# Side-chain swaps in a nanobody modelled against HspQ

A phenylalanine in a loop, flanked by a lysine and a nearby tyrosine, marked the site studied here on the bacterial heat shock protein HspQ. The binder was a 120-residue nanobody. All structures, and every reported rise or fall in binding, were computational estimates rather than measurements.

Target sequence: MTAATRFSVGELVHHRKFGYRGVIVGVDPVFAGSDEWYEAVARSRPPRDQPWYHVLVDGDTHSTYVAERHLEADTSGVQIEHPDLGRYFDRFVNGRYGRGTGSRIH

Starting nanobody: QVQLVESGGGLVQPGGSLRLSCAASGFTFSDYLMTWVRQAPGKGPEWIAVIQNRRTIYRTDSTKGRFTISRDNAKNTLYLQMTSLKPEDTALYYCAKIDISRGSDDDDYRGPGTQVTVSS

In silico complex, binder last:
């Protein structure tokens, strides 16, 4: 492991700058996007050698790819709304999304 | 073509109030998160507040309780109601569009801004 990650799959987060909420569905220990994407989209130049996360955004149909420094844990315990939730999770327990024993395959 | 045009800035005394407006065109206004960003001379940008649909989902601490973001989706207009203004609120104020579908950690597009100057 090249870097410690603050968040794991199933955790609720919110964006520190923009305030939107979401759930972690993927974890990259270092930036795993293209140089083209980084140059065009990541204008604040977050460190590429630190974790980046795939997030399903509450109240949206899309996901986003966000550097760790922009995220905070969301401790509200409030579920999010996203059409793709069922692809990743089948339960919400103690403020965290998960997949139970014998998880279904889609 | 995306356009954002801010208005309502000006010179105001400490303790005063202003209401900024931002006219939006060239995109489906109601589909996007909107924000006000300010930049004082020699300082970095500060995102003041973010609104999703009609709900404020972020406020910076320095203006919390004094500034209120709102929007009128029928008129494609974003607002910033500013009260109890202080000299440190002097800045160029930008209306900005956020496209979270791109995964950006910054706003997508900003208008040219409107100057707010708070001076006795």
């Amino acid at each position: 492991m090249t870097a410690a990650t603050r968040f794991s799959v199933g955790e609720l987060v919110h964006h520190r700058k923009f305030g939107y909420r979401g759930v972690i569905v993927g974890v990259d220990p270092v930036f795993a996007g293209s140089d083209e994407w980084y140059e065009a989209v990541a204008r604040s130049r977050p460190p590429r050698d630190q974790p980046w996360y795939h997030v399903l955004v509450d109240g949206d149909t899309h996901s986003t790819y966000v550097a760790e420094r922009h995220l905070e844990a969301d401790t509200s315990g409030v579920q999010i709304e996203h059409p793709d939730l069922g692809r990743y999770f089948d339960r919400f327990v103690n403020g965290r999304y998960g997949r139970g024993t014998g998880s279904r395959i889609h | 073509q995306v356009q954002l045009v801010e208005s309502g800035g000006g010179l105001v005394q400490p303790g005063g109030s202003l209401r900024l407006s931002c006219a939006a065109s060239g995109f489906t206004f109601s589909d996007y998160l909107m924000t006000w960003v300010r930049q004082a001379p020699g300082k970095g940008p500060e995102w003041i507040a973010v609104i999703q649909n009609r709900r404020t989902i972020y406020r910076t601490d320095s203006t919390k309780g004094r500034f209120t973001i709102s929007r009128d989706n029928a008129k494609n207009t974003l607002y910033l109601q500013m009260t109890s203004l202080k000299p440190e609120d002097t800045a160029l104020y930008y209306c900005a569009k956020i496209d979270i579908s791109r995964g950006s950690d910054d706003d997508d597009y900003r208008g040219p801004g409107t100057q707010v100057t708070v001076s006795s």

Residues were numbered sequentially along each chain, not by an antibody scheme. Each candidate was made from, and compared with, the current lead, which at first was the starting nanobody.

## 1. Candidate I100V

The swap I100V shortened a CDR3 residue that packed against target Y20 and V57. The variant's predicted grip was looser than before, and the starting design was kept. No reliable binding pose emerged, so contacts could not explain the loss.

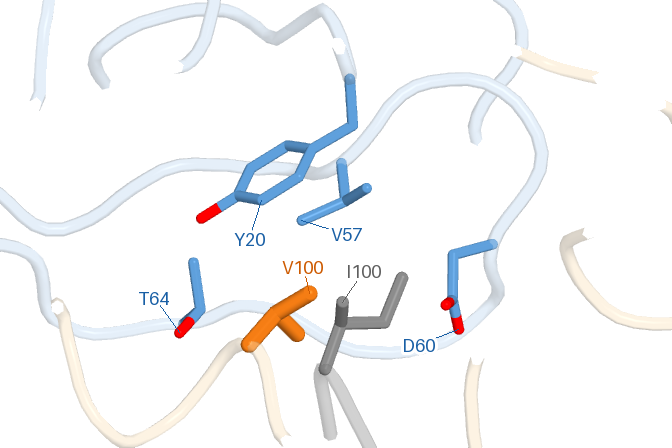
I100V, with the old side chain in gray, the new one in orange, and target Y20, V57, D60 and T64 in blue. Throughout, dashed lines are the polar contacts of just the one model drawn; some don't hold up in repeat predictions, and the text doesn't count them.

## 2. Candidate I57T, I100V

I100V was paired with I57T in CDR2, where isoleucine lay against target G19 and Y20. The pair helped predicted binding, and this candidate became the current lead. Binder T57 hydrogen-bonded to the backbone of target F18, while binder V100 retained the earlier packing and added a backbone hydrogen bond to target T64. Only I57T separated this candidate from the first, suggesting that the threonine hydroxyl helped anchor the pose.

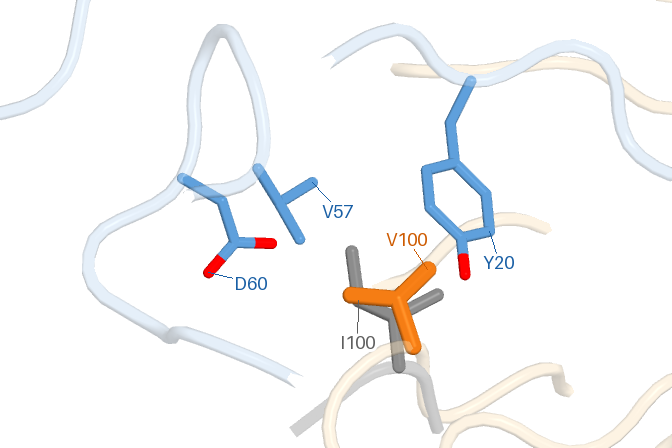
I100V beside target Y20, V57 and D60.

## 3. Candidate Y58S

Y58S removed a CDR2 ring that rested on target K17 and F18. The result was predicted to be a far looser binder than the current lead and was dropped. It could not be placed with confidence; this lead may have depended on the ring's packing.

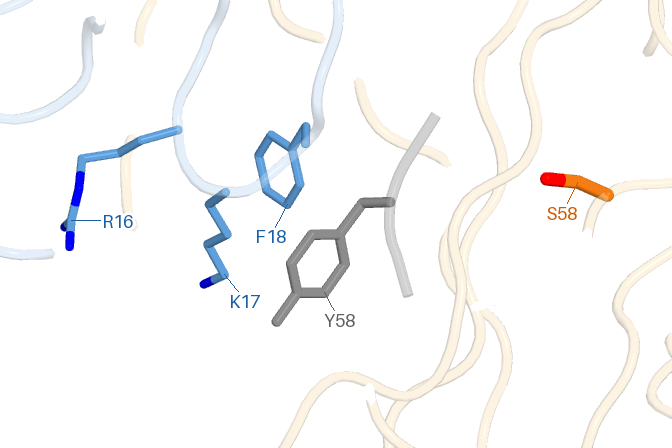
Y58S overlaid on the earlier design's pose, near target R16, K17 and F18.

## 4. Candidate D105V, D106E

D105V and D106E altered neighbouring CDR3 aspartates. The first hydrogen-bonded to target K17 and S44 and touched H70; the second formed a salt bridge with target R43. The modelled grip was far looser, and neither swap was kept. No dependable pose remained. Valine's inability to form side-chain hydrogen bonds was one possible cause, and glutamate's extra length another.

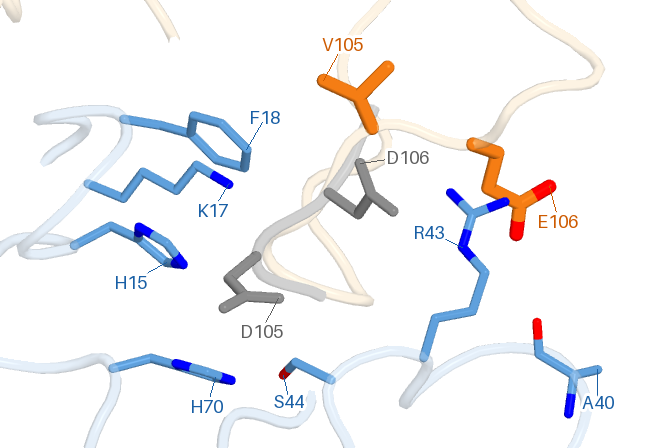
D105V and D106E overlaid on the earlier design's pose, near target K17, R43, S44 and H70.

## 5. Candidate Q52N, V100W, D105N

Q52N shortened a CDR2 residue hydrogen-bonded to the backbone of target D58, V100W enlarged one against target Y20 and V57, and D105N neutralised one beside target S44 and H70. Together they hurt predicted binding and were discarded. The pose was uncertain, and lost reach, crowding and lost charge could not be told apart.

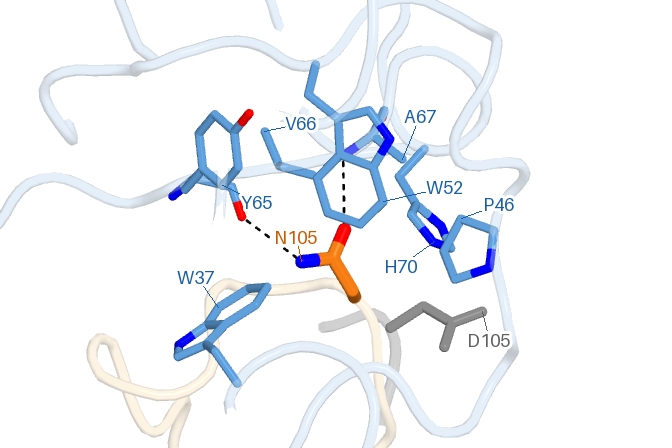
D105N with target W37, P46, Y65 and H70.

## 6. Candidate L33Y, V100K, D107T

L33Y in CDR1 and V100K changed residues touching target Y20, while D107T changed one whose backbone bonded to target R43. The resulting nanobody was expected to bind far more loosely than the current lead, which stayed. No convincing pose was found. Placing lysine's charge against a hydrophobic patch may have contributed.

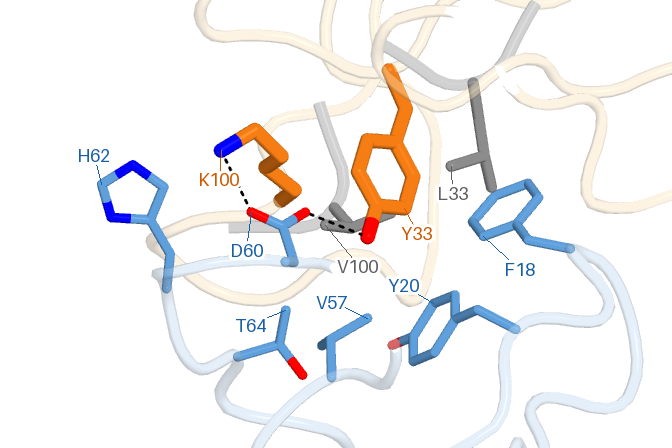
V100K and L33Y near target F18, Y20, V57 and D60.

## 7. Candidate I98F, D106E

I98F enlarged a CDR3 residue lying on target F18, and D106E lengthened the salt-bridge partner of target R43. The computed grip was far looser, so both were set aside. Without a trustworthy pose, a poor fit of either larger side chain remained only a possibility.

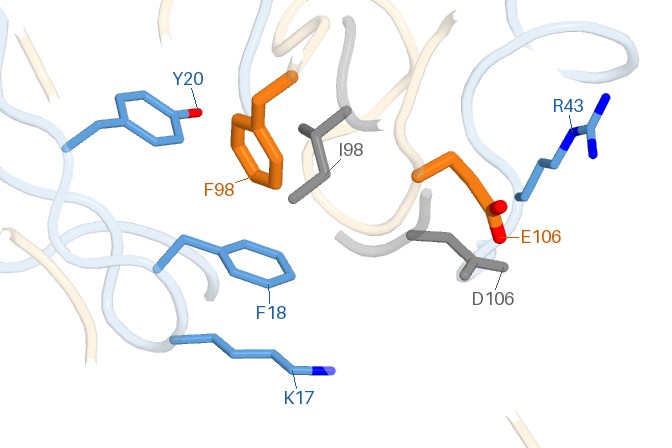
D106E and I98F with target K17, F18, Y20 and R43.

## 8. Candidate L33F, T56V, D107E

L33F replaced the leucine against target Y20, T56V changed a CDR2 residue with no lasting target contact, and D107E lengthened the residue whose backbone bonded to target R43. The combination greatly helped predicted binding and became the current lead.

The swapped positions kept the same contacts. Elsewhere, binder R55 gained a salt bridge with target D58, and binder W47 and T57 gained packing on target F18 and Y20, respectively. Binder Y58 lost its packing on target K17, and binder G103 its hydrogen bond to target T64. Phenylalanine plausibly suited the target's tyrosine ring, but no swap was tested alone.

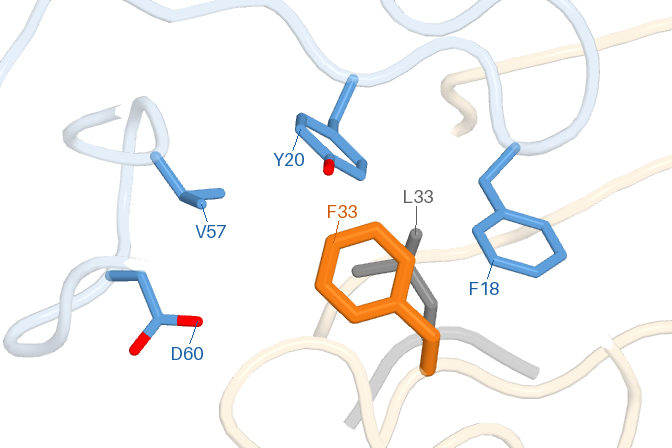
L33F beside target F18, Y20, V57 and D60.

## 9. Candidate R55K, T57I

R55K altered the salt-bridge partner of target D58, and T57I removed the hydroxyl bonded to the backbone of target F18. This was predicted to be a far looser binder than the current lead and was not retained. Its placement was unresolved. Lysine preserved the charge, so altered hydrogen bonding at either position seemed a likelier cause.

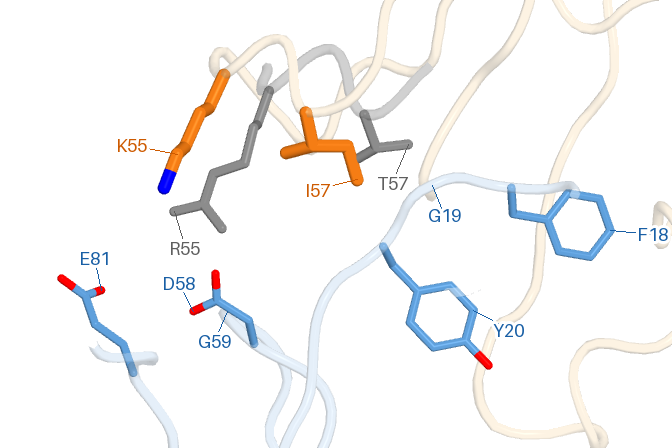
T57I and R55K near target F18, G19, Y20 and D58.

## 10. Candidate F33L, R102S, S104G

F33L restored leucine against target Y20. R102S removed an arginine that touched target V41 near the like-charged R43, and S104G removed a serine that grazed target F18 and V41. The predicted grip was far looser, and the lead was unchanged.

Binder L33 still met target Y20, but binder T57 no longer did, and binder S102 made only glancing contacts. The backbones of binder G103 and G104 gained bonds to target T64 and H15, respectively. Reduced packing or a floppier loop may have outweighed these bonds and any relief of charge repulsion.

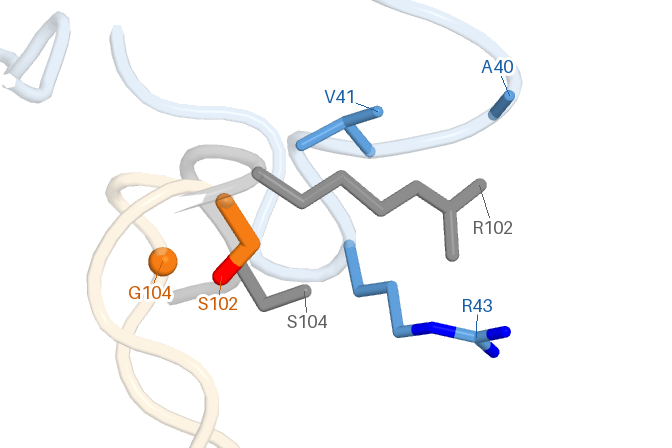
R102S and S104G with target A40, V41 and R43.

## 11. Candidate V50Y, R102I, E107Q

V50Y enlarged a CDR2 residue on target F18, R102I replaced the arginine on target V41, and E107Q neutralised the residue whose backbone bonded to target R43. The swaps greatly hurt computed binding and were dropped. No reliable pose emerged; crowding by the new tyrosine was one candidate explanation.

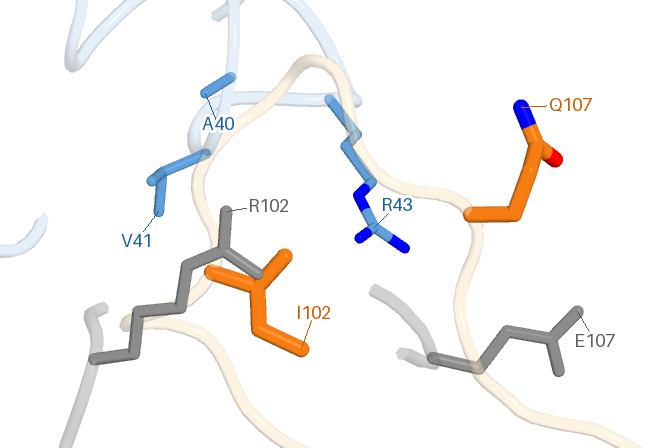
R102I and E107Q overlaid on the earlier design's pose, near target A40, V41 and R43.

## 12. Candidate I98Y

I98Y alone replaced the isoleucine on target F18. The modelled nanobody bound far more loosely than the current lead and was discarded. The tyrosine reached target F18 and Y20, and binder E107 gained a salt bridge with target K17. However, binder W47 lost its packing on target F18, as did binder D105 on target A42, suggesting that the ring displaced its neighbours.

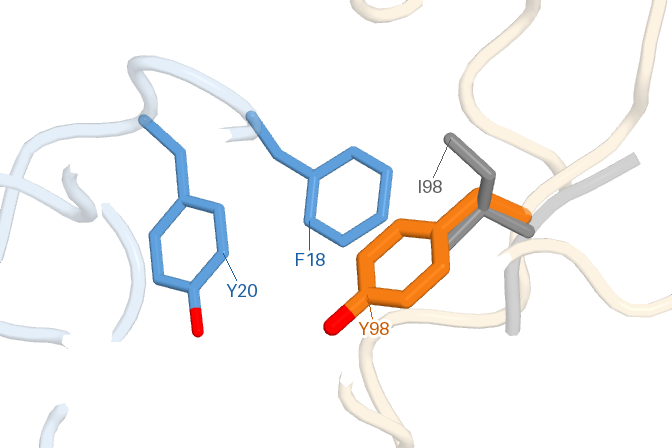
I98Y beside target F18 and Y20.

## 13. Candidate S101L, S104P

S101L changed a CDR3 serine against target H62, and S104P one that brushed target F18 and V41. The predicted grip was far looser, and neither was carried forward. Leucine still touched target H62, while proline packed against target W37 and V41 and made a backbone hydrogen bond to H15. These richer contacts did not explain the loss.

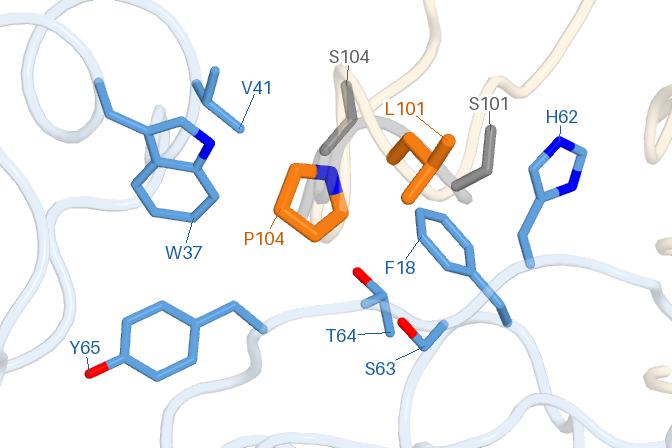
S104P and S101L with target F18, W37, V41 and H62.

## 14. Candidate G103L, D106Y

G103L added a side chain where glycine skimmed target W37, V41, T64 and Y65. D106Y replaced an aspartate now salt-bridged to target K17. The pair greatly hurt predicted binding and was set aside. Leucine met target V41 and tyrosine met target R43 and S44, but the salt bridge disappeared, as did the backbone bond from binder E107 to target R43. The new packing apparently could not replace these polar contacts.

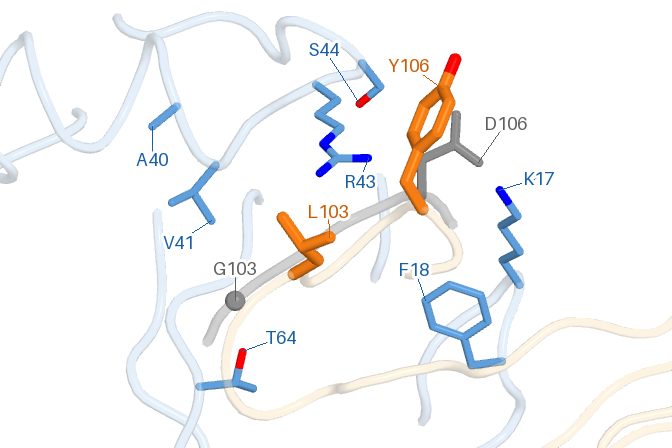
G103L and D106Y near target K17, V41, R43 and S44.

## 15. Candidate T57I

T57I alone replaced the threonine that bonded to the backbone of target F18 and touched G19 and Y20. The result was expected to bind far more loosely than the current lead, so threonine stayed. No dependable pose was found. Isoleucine shares threonine's branching but lacks its hydroxyl, which pointed to the hydrogen bond as the important feature.

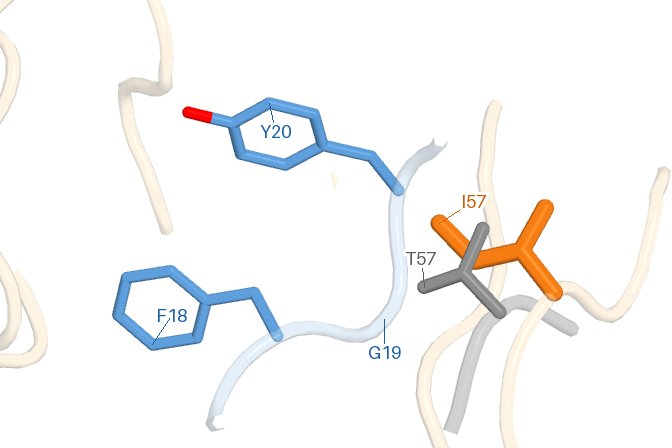
T57I beside target F18, G19 and Y20.

## 16. Candidate V100E

V100E replaced the valine that lay on target Y20 and bonded through its backbone to target T64. The computed grip was far looser, and valine was kept. Glutamate preserved both contacts but sat close to target D60, so repulsion between the acids was a likely cause.

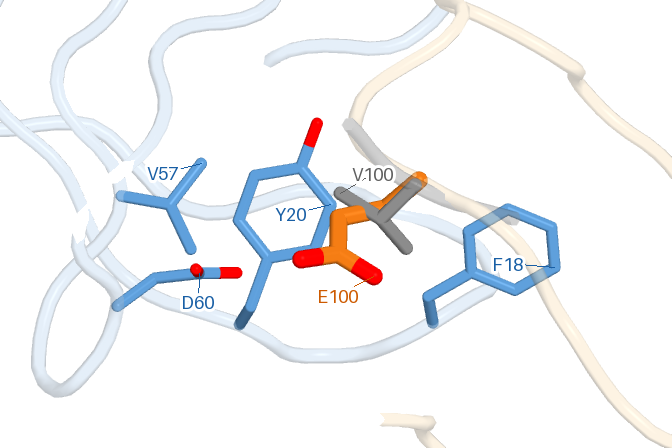
V100E with target F18, Y20, V57 and D60.

## 17. Candidate Y58S

Y58S was tried again, in a lead whose tyrosine only grazed target K17, F18 and G19. The swap helped predicted binding, and this candidate became the current lead. Serine touched the same residues just as lightly, leaving the gain unexplained. The ring had probably become dispensable once it no longer packed as it had when candidate 3 was made.

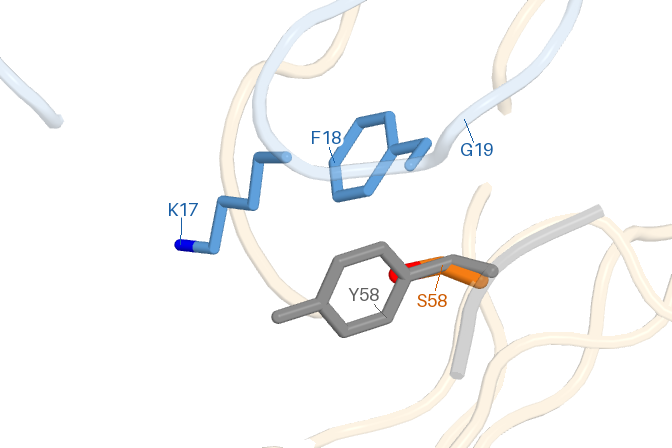
Y58S beside target K17, F18 and G19.

## 18. Candidate F33V, V50W

F33V shrank the residue on target Y20, and V50W enlarged one on target F18. The nanobody was predicted to be a far looser binder than the current lead and was dropped. Its pose was uncertain; a gap at the first position or crowding at the second could have been responsible.

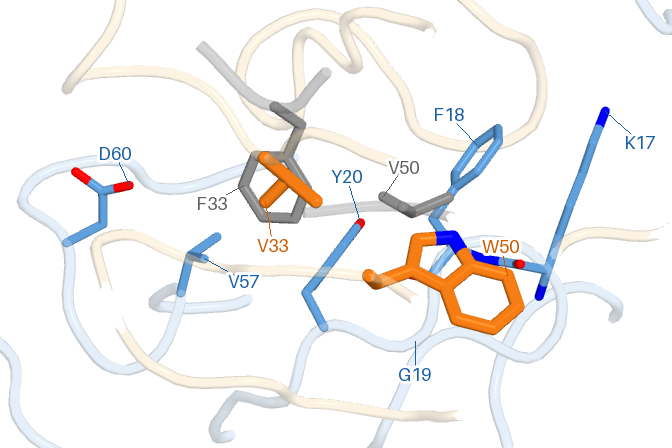
V50W and F33V near target K17, F18, G19 and Y20.

## 19. Candidate T57I, V100I

T57I and V100I restored the starting isoleucines. Threonine had bonded to the backbone of target F18, while valine had packed against target F18, Y20 and T64 and made a backbone bond to the last. The modelled grip was far looser, and the lead stood. Both isoleucines touched target Y20, but both hydrogen bonds were gone. Gains elsewhere, including a salt bridge from binder R55 to target E81, apparently did not compensate.

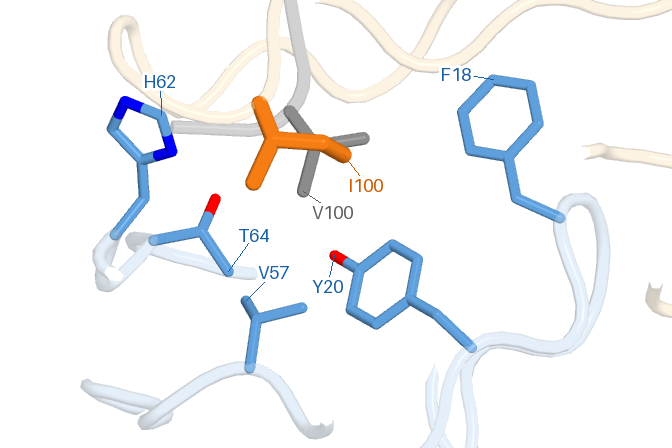
V100I with target F18, Y20, V57 and T64.

## The final design and what the predictions favored

Candidate 17 was the best overall, with a confidently modelled interface and far better predicted binding than the start. It carried L33F, T56V, I57T, Y58S, I100V and D107E.

Final nanobody: QVQLVESGGGLVQPGGSLRLSCAASGFTFSDYFMTWVRQAPGKGPEWIAVIQNRRVTSRTDSTKGRFTISRDNAKNTLYLQMTSLKPEDTALYYCAKIDVSRGSDDEDYRGPGTQVTVSS

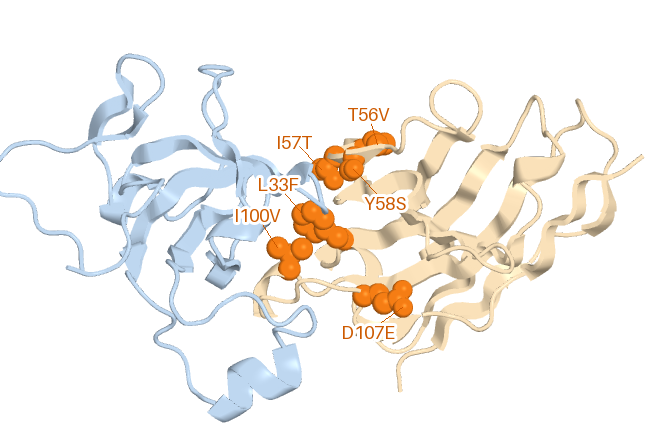
The final complex, with the target in pale blue, the binder in pale orange, and side chains that differ from the start as orange spheres.

The predictions favored a closely fitted hydrophobic surface around the target's aromatic pair, with binder W47, V50 and I98 on target F18, binder F33 on target Y20, and binder V100 on both. Beside this core they favored threonine at binder position 57, whose hydroxyl could reach the target backbone. Valine at binder position 100 fared well only alongside that threonine, and serine at binder position 58 only once the tyrosine there had stopped packing.

The favored rim was polar. Binder Q52 and R55 engaged target D58, binder D105 hydrogen-bonded to target R43, S44 and H70, and the acidic binder residues D106 and D108 paired with target K17 and R43, respectively.

Single swaps argued against isoleucine at binder position 57, tyrosine at 98 and an acid at 100. Less directly, combined swaps argued against large rings at binder position 50 and against replacing residues 101 to 106 of CDR3. Overall, the predictions favored preserving hydrogen bonds and a snug fit over adding bulk to make more contacts.